# Mutations in a nanobody against a Streptomyces STAS domain

The target was a STAS domain-containing protein from Streptomyces: MPPSYEPLHVEIVSLRDHVLVRVRGELDCDTGPDLFATLAPLAHHRVELDFSQVHFMDSTGLNILRSQRRASRQAGGDLCLRLYTPPVRRVLDVTRTFDYLTAPCDA

The starting binder was this nanobody, numbered sequentially along its chain: QVQLQESGGGLVQAGGSLRLSCAASGRTSGIFDVGWFRQAPGKEREFVAAISWSTGKTNYADSVKGRFTISRDNAKNTVYLQMNSLKPEDTAVYYCAAFVVQSDGTITIYWGQGTQVTVSS

Predicted structure:
């Protein structure tokens, strides 16, 4: 049973040609720093995000994703959002960041 | 199990330099990335720098670019953080973290105990 008291859980899986990061819970100003600490060292890698269990995201969470994709590309990797929920999609649509964040990772 | 031991912290005047070391022991064959983080009292943990174990590629937080250099010595299983042009704002406990691939493909993050860096004005 997943712990109901954790607001954000992150699982990292090394795959043959990329890193998969599965996130569940809520992404906001309280939980964002933990996600950032996980993603920042991975900037050299092709990272695919699975947000299929993220049921809330605010502007702080969005800013982390945008800035990390930029930083990853600068470091020779990439980061892209593969899976998401309707609440996450709505934030991406309102901020006009959907195409940028969901565009497939470059090699 | 991977164990990490930081060293090299201390007290230094602004403008000075320090070199931190992070020595890894145990099951080191799965090390994927090693990074440095820091935490000042009452603040969130902050990313500093990371290096890929296999390629040597690096990335840095904007606040330290041009002043800090991360490097590795794979023969010694050690990662270094050379810190130049230190500022009082760099005062923190510095932690190394190893991202280690497990047999099932998941990555576990192992943390060192931290080493104190204090920069006086």
């Amino acid at each position: 049973m997943p712990p109901s008291y954790e607001p954000l859980h992150v699982e990292i899986v090394s795959l043959r040609d990329h890193v998969l990061v599965r996130v569940r819970g809520e992404l906001d100003c309280d939980t964002g720093p933990d996600l950032f600490a996980t993603l920042a060292p991975l900037a050299h890698h092709r990272v695919e995000l699975d947000f299929s269990q993220v049921h809330f995201m605010d502007s702080t969470g969005l800013n982390i994703l945008r800035s990390q994709r930029r930083a990853s590309r600068q470091a020779g990797g990439d980061l892209c959002l593969r899976l998401y929920t309707p609440p996450v999609r709505r934030v991406l649509d309102v901020t006009r960041t959907f195409d940028y964040l969901t565009a497939p990772c470059d090699a | 199990q991977v164990q990490l031991q930081e060293s090299g912290g201390g007290l230094v005047q602004a403008g000075g330099s320090l070199r931190l070391s992070c020595a890894a022991s145990g099951r080191t064959s799965g090390i994927f990335d090693v990074g440095w983080f820091r935490q000042a009292p009452g603040k969130e943990r902050e990313f500093v720098a990371a290096i890929s174990w296999s390629t040597g590629k690096t990335n840095y937080a904007d606040s330290v670019k041009g002043r800090f250099t991360i490097s590795r010595d794979n023969a010694k299983n050690t990662v270094y953080l050379q810190m130049n042009s230190l500022k009082p704002e760099d005062t923190a406990v510095y932690y190394c973290a190893a991202f280690v691939v497990q047999s099932d493909g998941t990555i576990t993050i192992y943390w060192g105990q931290g080493t104190q860096v204090t920069v006086s004005s």

All structures here were computed, and every judgment of binding rests on a prediction of the interface, not on a measurement.

Step 1. Isoleucine 107, in the binder's CDR3 loop, was changed to leucine. It had lain against target Ile12 and Ser14 and formed a backbone hydrogen bond with Ile12. The variant ranked lower than the starting design, which remained the template for further mutations. Leucine kept these contacts, while binder Asp33 gained a hydrogen bond to target His44 and binder Ser52 lost touch with that histidine. Isoleucine, branched next to the backbone, may better favor the extended shape needed to pair with a target strand.

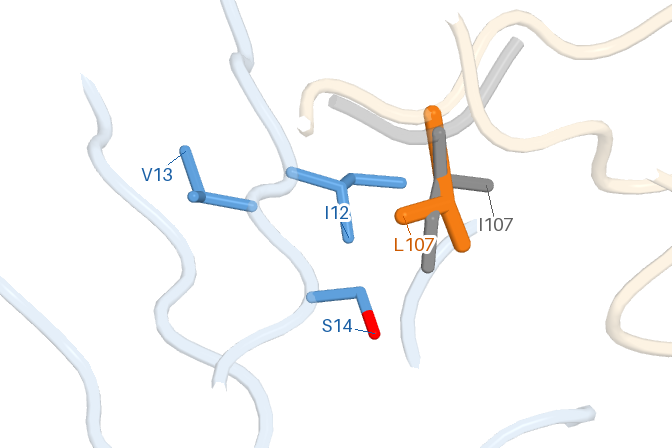
Isoleucine 107 to leucine beside target Ile12, Val13 and Ser14, with the old side chain in gray, the new one in orange and target residues in blue. Throughout, dashed lines are the polar contacts of just the one model drawn; the text counts only contacts that most of the models share.

Step 2. The same isoleucine 107, paired through its backbone with target Ile12, was changed to proline. This design ranked far lower, and no reliable binding position was predicted. Proline lacks an amide hydrogen and restricts the backbone, either of which could disrupt strand pairing.

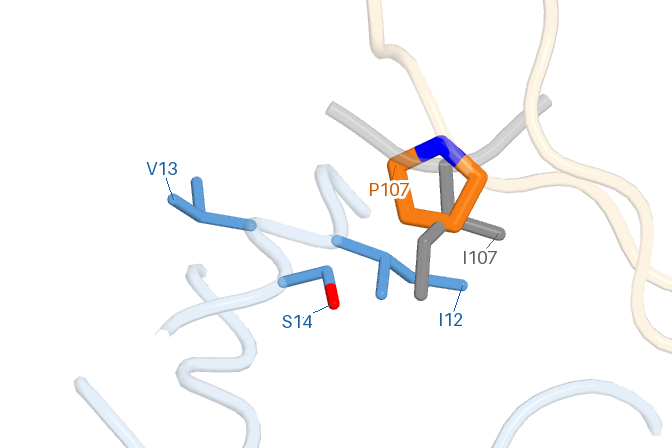
Isoleucine 107 to proline, with target Ile12, Val13 and Ser14.

Step 3. In CDR1, aspartate 33, which touched and hydrogen-bonded to target His45, became glutamate. A lower rank followed. Glu33 bonded to both His44 and His45, but the binder shifted, pulling its Phe32 away from target Val19 and His45 and its Phe37 away from target Ala37. The longer acid apparently made its bonds at the expense of nearby packing.

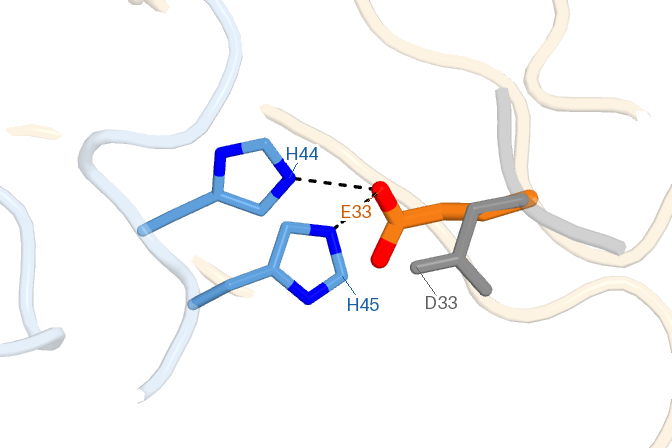
Aspartate 33 to glutamate near target His44 and His45, with the old binder laid onto the new pose.

Step 4. Lysine 57 in CDR2 was changed to histidine, and threonine 106 in CDR3 to serine. The lysine had rested against target His44, while the threonine only grazed target Glu11, Ile12 and Val13. Together the mutations ranked far below the template and left the placement of the binder uncertain. Histidine has less reach than lysine and serine favors strands less than threonine, but their effects could not be separated.

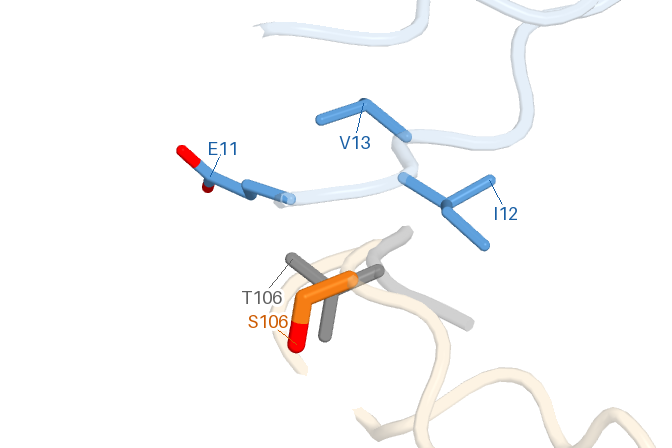
Threonine 106 to serine, with target Glu11, Ile12 and Val13.

Step 5. Valine 101, a CDR3 residue in contact with target Ser14, was changed to tyrosine. The result ranked far lower, with no dependable model of the complex. A broad, rigid ring may be hard to accommodate where the loop meets the target strand.

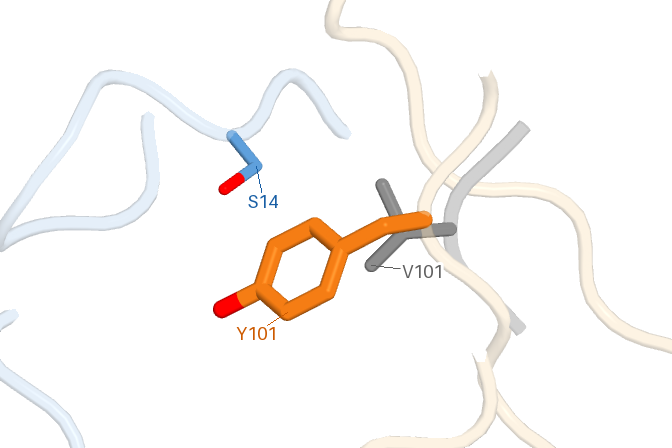
Valine 101 to tyrosine, with target Ser14.

Step 6. Valine 101 to leucine was combined with isoleucine 107 to arginine. Both original residues had touched target Ser14, and Ile107 had also paired with target Ile12. The double mutant ranked much lower and could not be placed with confidence. A charge against the nonpolar Ile12 is a plausible cause, although the leucine may have contributed.

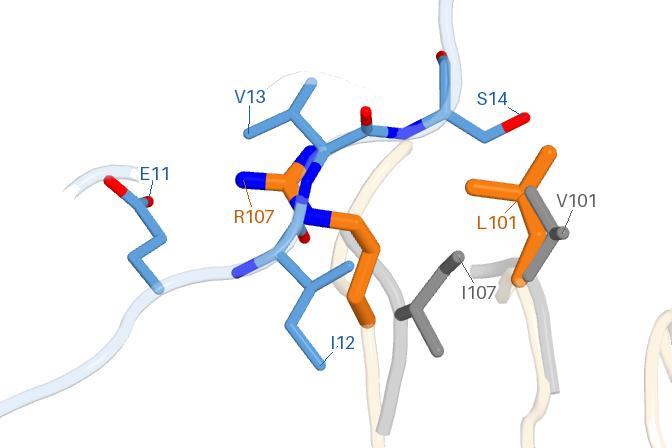
Isoleucine 107 to arginine and valine 101 to leucine, laid onto the earlier pose beside target Glu11, Ile12, Val13 and Ser14.

Step 7. Further along CDR3, isoleucine 109, which leaned on target Ile12, was shortened to valine. The design ranked lower. Val109 made no consistent contact with the target, suggesting that the missing carbon had been needed to reach Ile12.

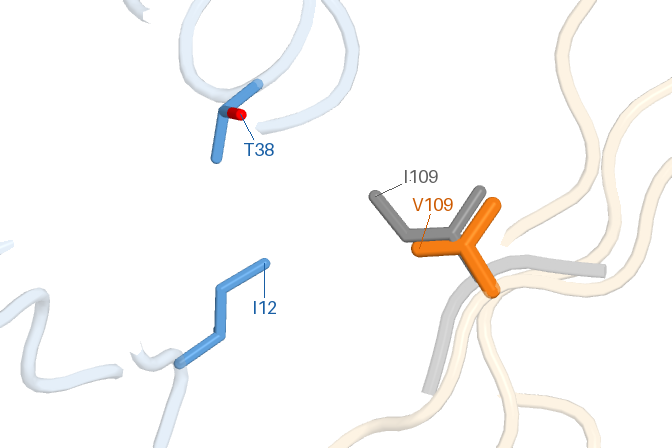
Isoleucine 109 to valine, with target Ile12 and Thr38.

Step 8. Aspartate 33 and alanine 50 were each changed to glycine. The aspartate had bonded to target His45, and the alanine, in CDR2, had sat against target Pro41. This pair ranked far lower, and the prediction offered no convincing arrangement of the two proteins. Removing both side chains probably cost their contacts and loosened the backbone, with neither mutation identifiable as the main cause.

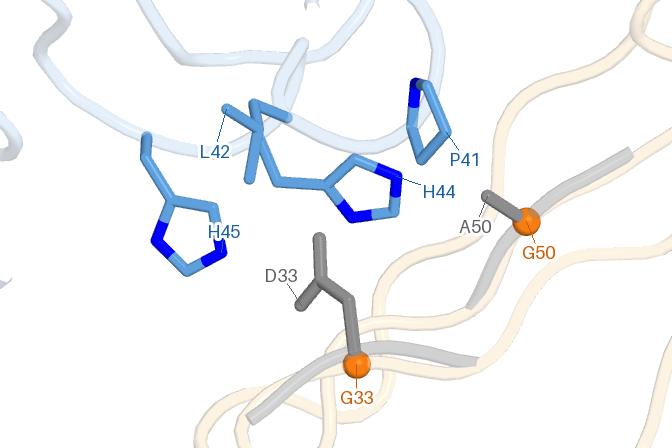
Aspartate 33 to glycine and alanine 50 to glycine, laid onto the earlier pose near target Pro41, Leu42, His44 and His45.

Step 9. Lysine 57 to arginine was paired with isoleucine 109 to valine, at positions that had touched target His44 and Ile12, respectively. The combination ranked below the template. Arg57 preserved the histidine contact, while Val109 again lost its hold on the target. The valine alone had also lowered the rank, so it may account for this result, with no evident rescue by arginine.

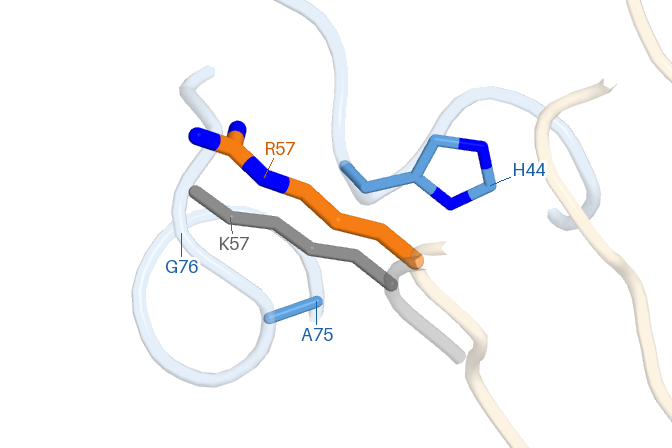
Lysine 57 to arginine, with target His44, Ala75 and Gly76.

Step 10. In CDR3, phenylalanine 99 became tyrosine and valine 101 became arginine. The phenylalanine had nestled against target Ile12, Pro41 and Leu42, and the valine against target Ser14. The variant ranked higher and became the template, carrying both mutations forward. Tyr99 kept the ring's contacts, also touched target Thr38, and hydrogen-bonded to the backbone of target Ala37 and Thr38. Arg101 still met Ser14, although binder Ser52 lost contact with target His44. A hydroxyl that ties an already well-seated ring to the target helix is an attractive explanation, but neither mutation was tested alone.

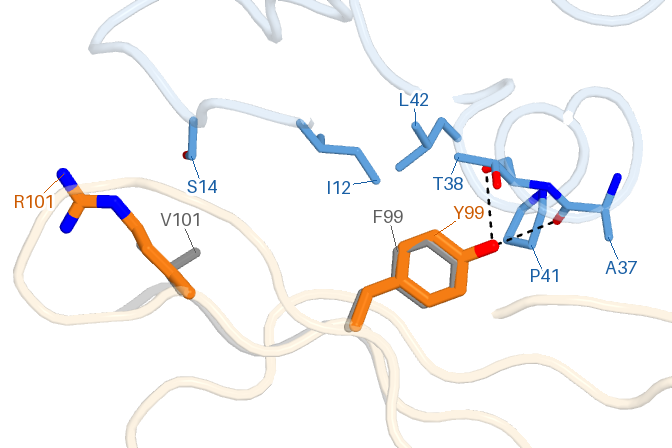
Phenylalanine 99 to tyrosine and valine 101 to arginine, with target Ile12, Ser14, Ala37, Thr38, Pro41 and Leu42.

Step 11. Alanine 50, lying against target Pro41, was changed to tyrosine, and glycine 105 in CDR3, whose backbone bonded to that of target Ser14, to leucine. The rank fell far below the new template's. Tyr50 still touched Pro41, but Leu105 met target Glu11 and lacked the Ser14 bond. The binder had shifted, and its Phe32 and Asp33 lost target His45. Added bulk at either small residue could have displaced it.

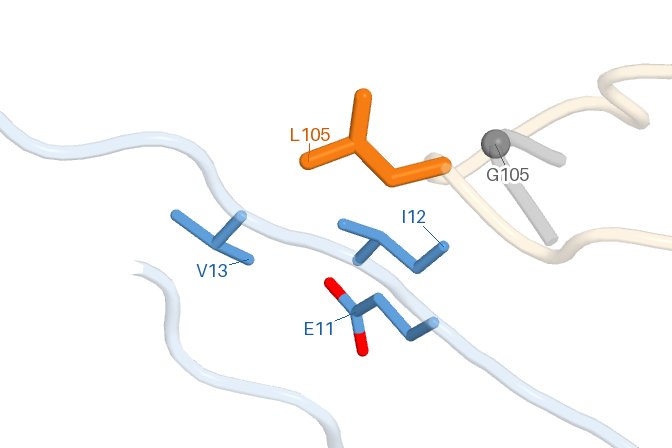
Glycine 105 to leucine near target Glu11, Ile12 and Val13, with the old binder laid onto the new pose.

Step 12. Asparagine 59 in CDR2 was lengthened to glutamine. In this template it had touched target Ala43 and hydrogen-bonded to the backbone of target Ala40. The mutant ranked far lower. Gln59 retained Ala43 but lost the bond, and binder Asp33 no longer rested against target His45. The extra methylene probably misplaced the amide, though these modest changes do not fully explain so large a drop.

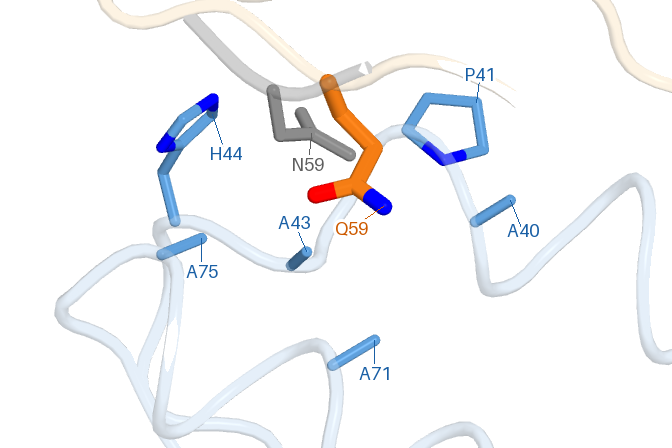
Asparagine 59 to glutamine, with target Ala40, Pro41, Ala43, His44, Ala71 and Ala75.

Step 13. Isoleucine 107, still set against target Ile12 and Ser14, was changed to tryptophan. It ranked much lower, and no trustworthy binding position emerged. Since even leucine had ranked lower here, the site seems to select for the shape of isoleucine more than for nonpolar bulk.

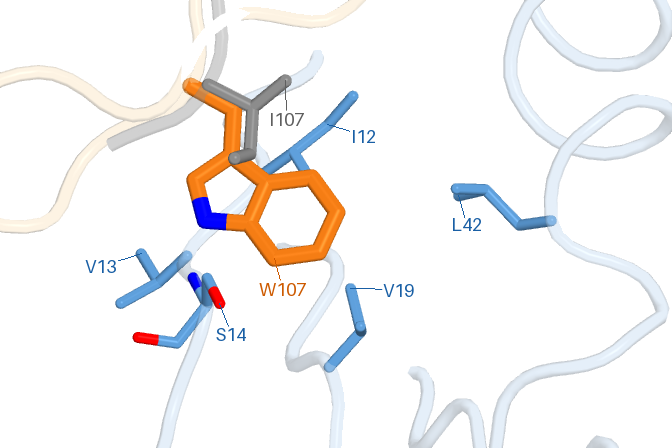
Isoleucine 107 to tryptophan, laid onto the earlier pose near target Ile12, Val13, Ser14, Val19 and Leu42.

Step 14. Aspartate 33 to tyrosine was combined with alanine 50 to leucine, replacing the partners of target His45 and Pro41, respectively. The design ranked far below the template, and its orientation on the target was unresolved. Both larger side chains may have crowded the target segment running from Pro41 to His45.

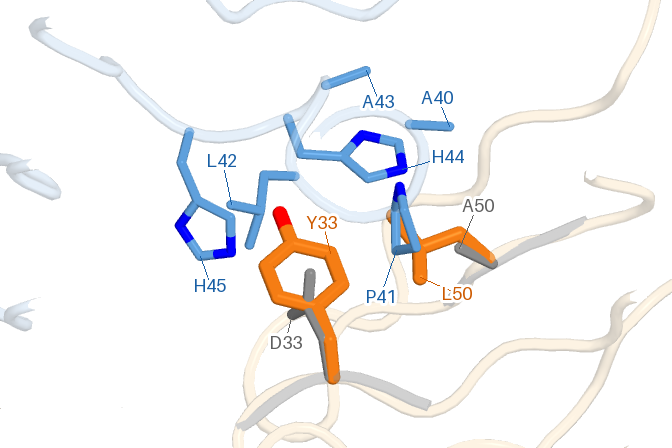
Aspartate 33 to tyrosine and alanine 50 to leucine, laid onto the earlier pose along target Ala40 through His45.

Step 15. Arginine 101 was changed to asparagine, and isoleucine 109 to valine. The arginine had lain against target Ser14, while the isoleucine now only brushed target Ile12 and Thr38. A far lower rank resulted, with no reliable complex. Val109 alone had done less harm in the earlier template, which casts suspicion on Asn101 without isolating it. Asparagine offers less nonpolar surface than either valine or the stem of arginine.

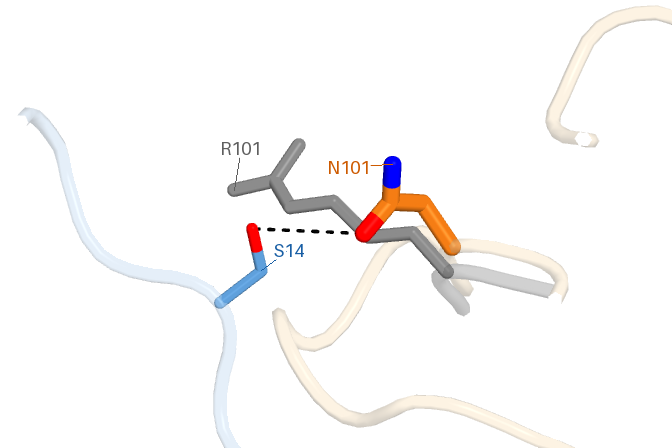
Arginine 101 to asparagine, with target Ser14.

Step 16. Asparagine 59, the neighbor of target Ala40 and Ala43, was changed to lysine. This variant ranked lower. Lys59 touched target His44 and bonded to the backbone of His44 and Gly76, but the binder moved, separating its Phe32 from target His45 and its Phe37 from target Ala37. As with glutamine, a longer side chain seemed to fit less well, and the new bonds did not compensate.

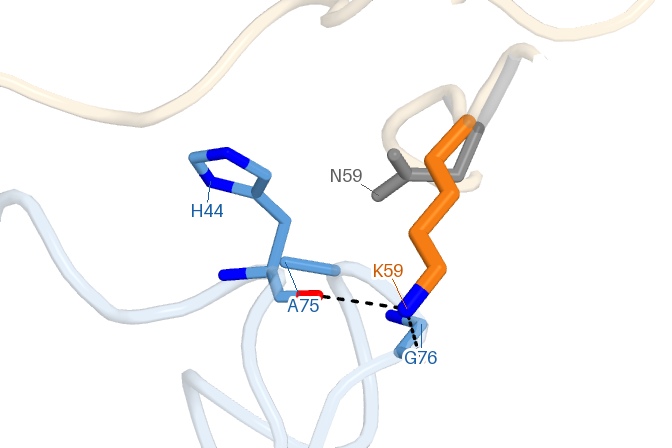
Asparagine 59 to lysine near target His44, Ala75 and Gly76, with the old binder laid onto the new pose.

Step 17. Aspartate 33, hydrogen-bonded to target His45, was changed to tyrosine on its own. The mutant ranked far lower and could not be positioned with any certainty. This mutation was therefore sufficient for a drop like that of step 14, probably because a bulky ring replaced a short acid suited to the histidine.

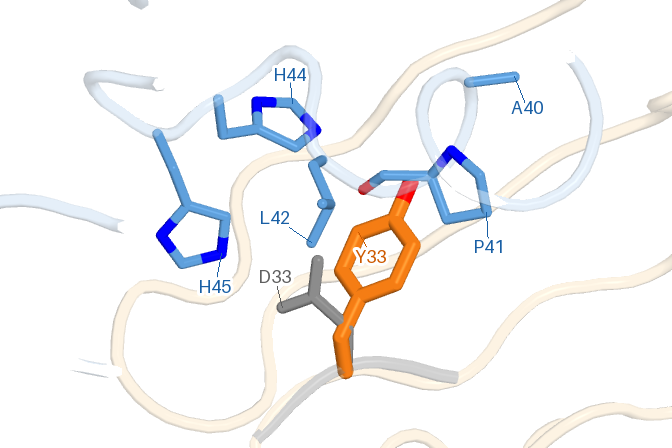
Aspartate 33 to tyrosine, laid onto the earlier pose near target Ala40, Pro41, Leu42, His44 and His45.

Step 18. Threonine 106, in only glancing contact with target Glu11, Ile12 and Val13, was changed to tyrosine. The design ranked higher and became the template. Tyr106 lay across target Glu11 and Val13 and hydrogen-bonded to target Arg22. The ring probably covered strand surface that threonine had left unused, bringing its hydroxyl within reach of the arginine.

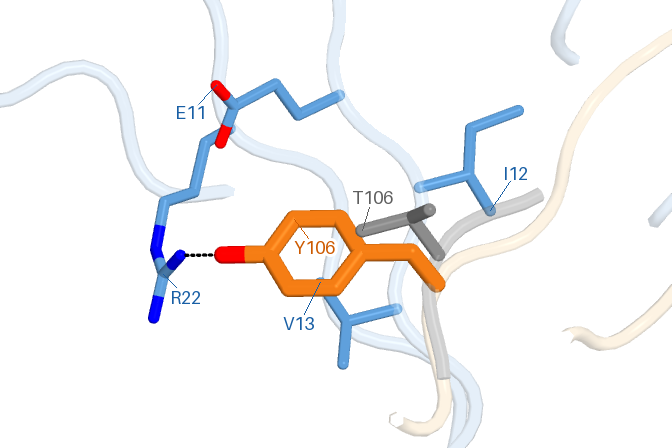
Threonine 106 to tyrosine, with target Glu11, Ile12, Val13 and Arg22.

The best design overall carried phenylalanine 99 to tyrosine, valine 101 to arginine and threonine 106 to tyrosine. It ranked higher than the start, and its interface was predicted with moderate confidence.

Its sequence was: QVQLQESGGGLVQAGGSLRLSCAASGRTSGIFDVGWFRQAPGKEREFVAAISWSTGKTNYADSVKGRFTISRDNAKNTVYLQMNSLKPEDTAVYYCAAYVRQSDGYITIYWGQGTQVTVSS

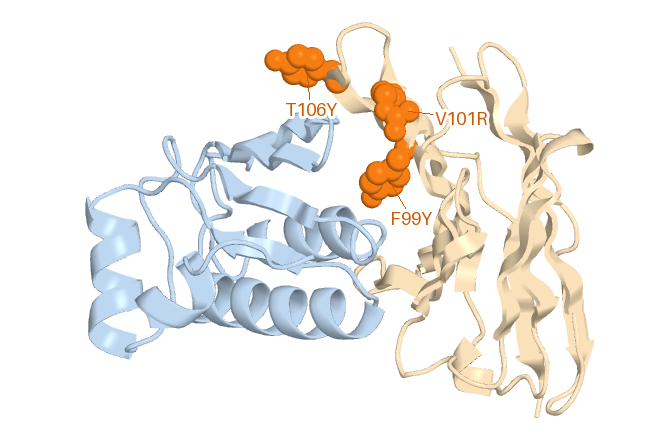
The final complex, with the target in pale blue, the binder in pale orange and side chains that differ from the start as orange spheres.

Along the target strand from Glu11 to Ser14, the predictions favored backbone pairing by binder Gly105 and Ile107, with isoleucine preferred at 107 over every alternative tried and at 109 over valine. Tyrosine suited binder position 106, where it covered target Val13 and reached Arg22. Binder Tyr99 bridged target Ile12, Pro41 and Leu42 and bonded to the Thr38 backbone; it was favored jointly with Arg101, which hydrogen-bonded to target Ser14 in the final model.

Around target Pro41, His44 and His45, the predictions favored keeping the binder's short Asp33 and Asn59. Binder Phe32, Phe37, Phe47, Ala50 and Lys57 supplied further contacts there, although the phenylalanines were never varied and the other two only in combination. The changes to avoid were proline or a large ring at 107, tyrosine at 33 or 101, longer side chains at 59, and extra hydrogen bonds gained by shifting the binder away from its existing packing.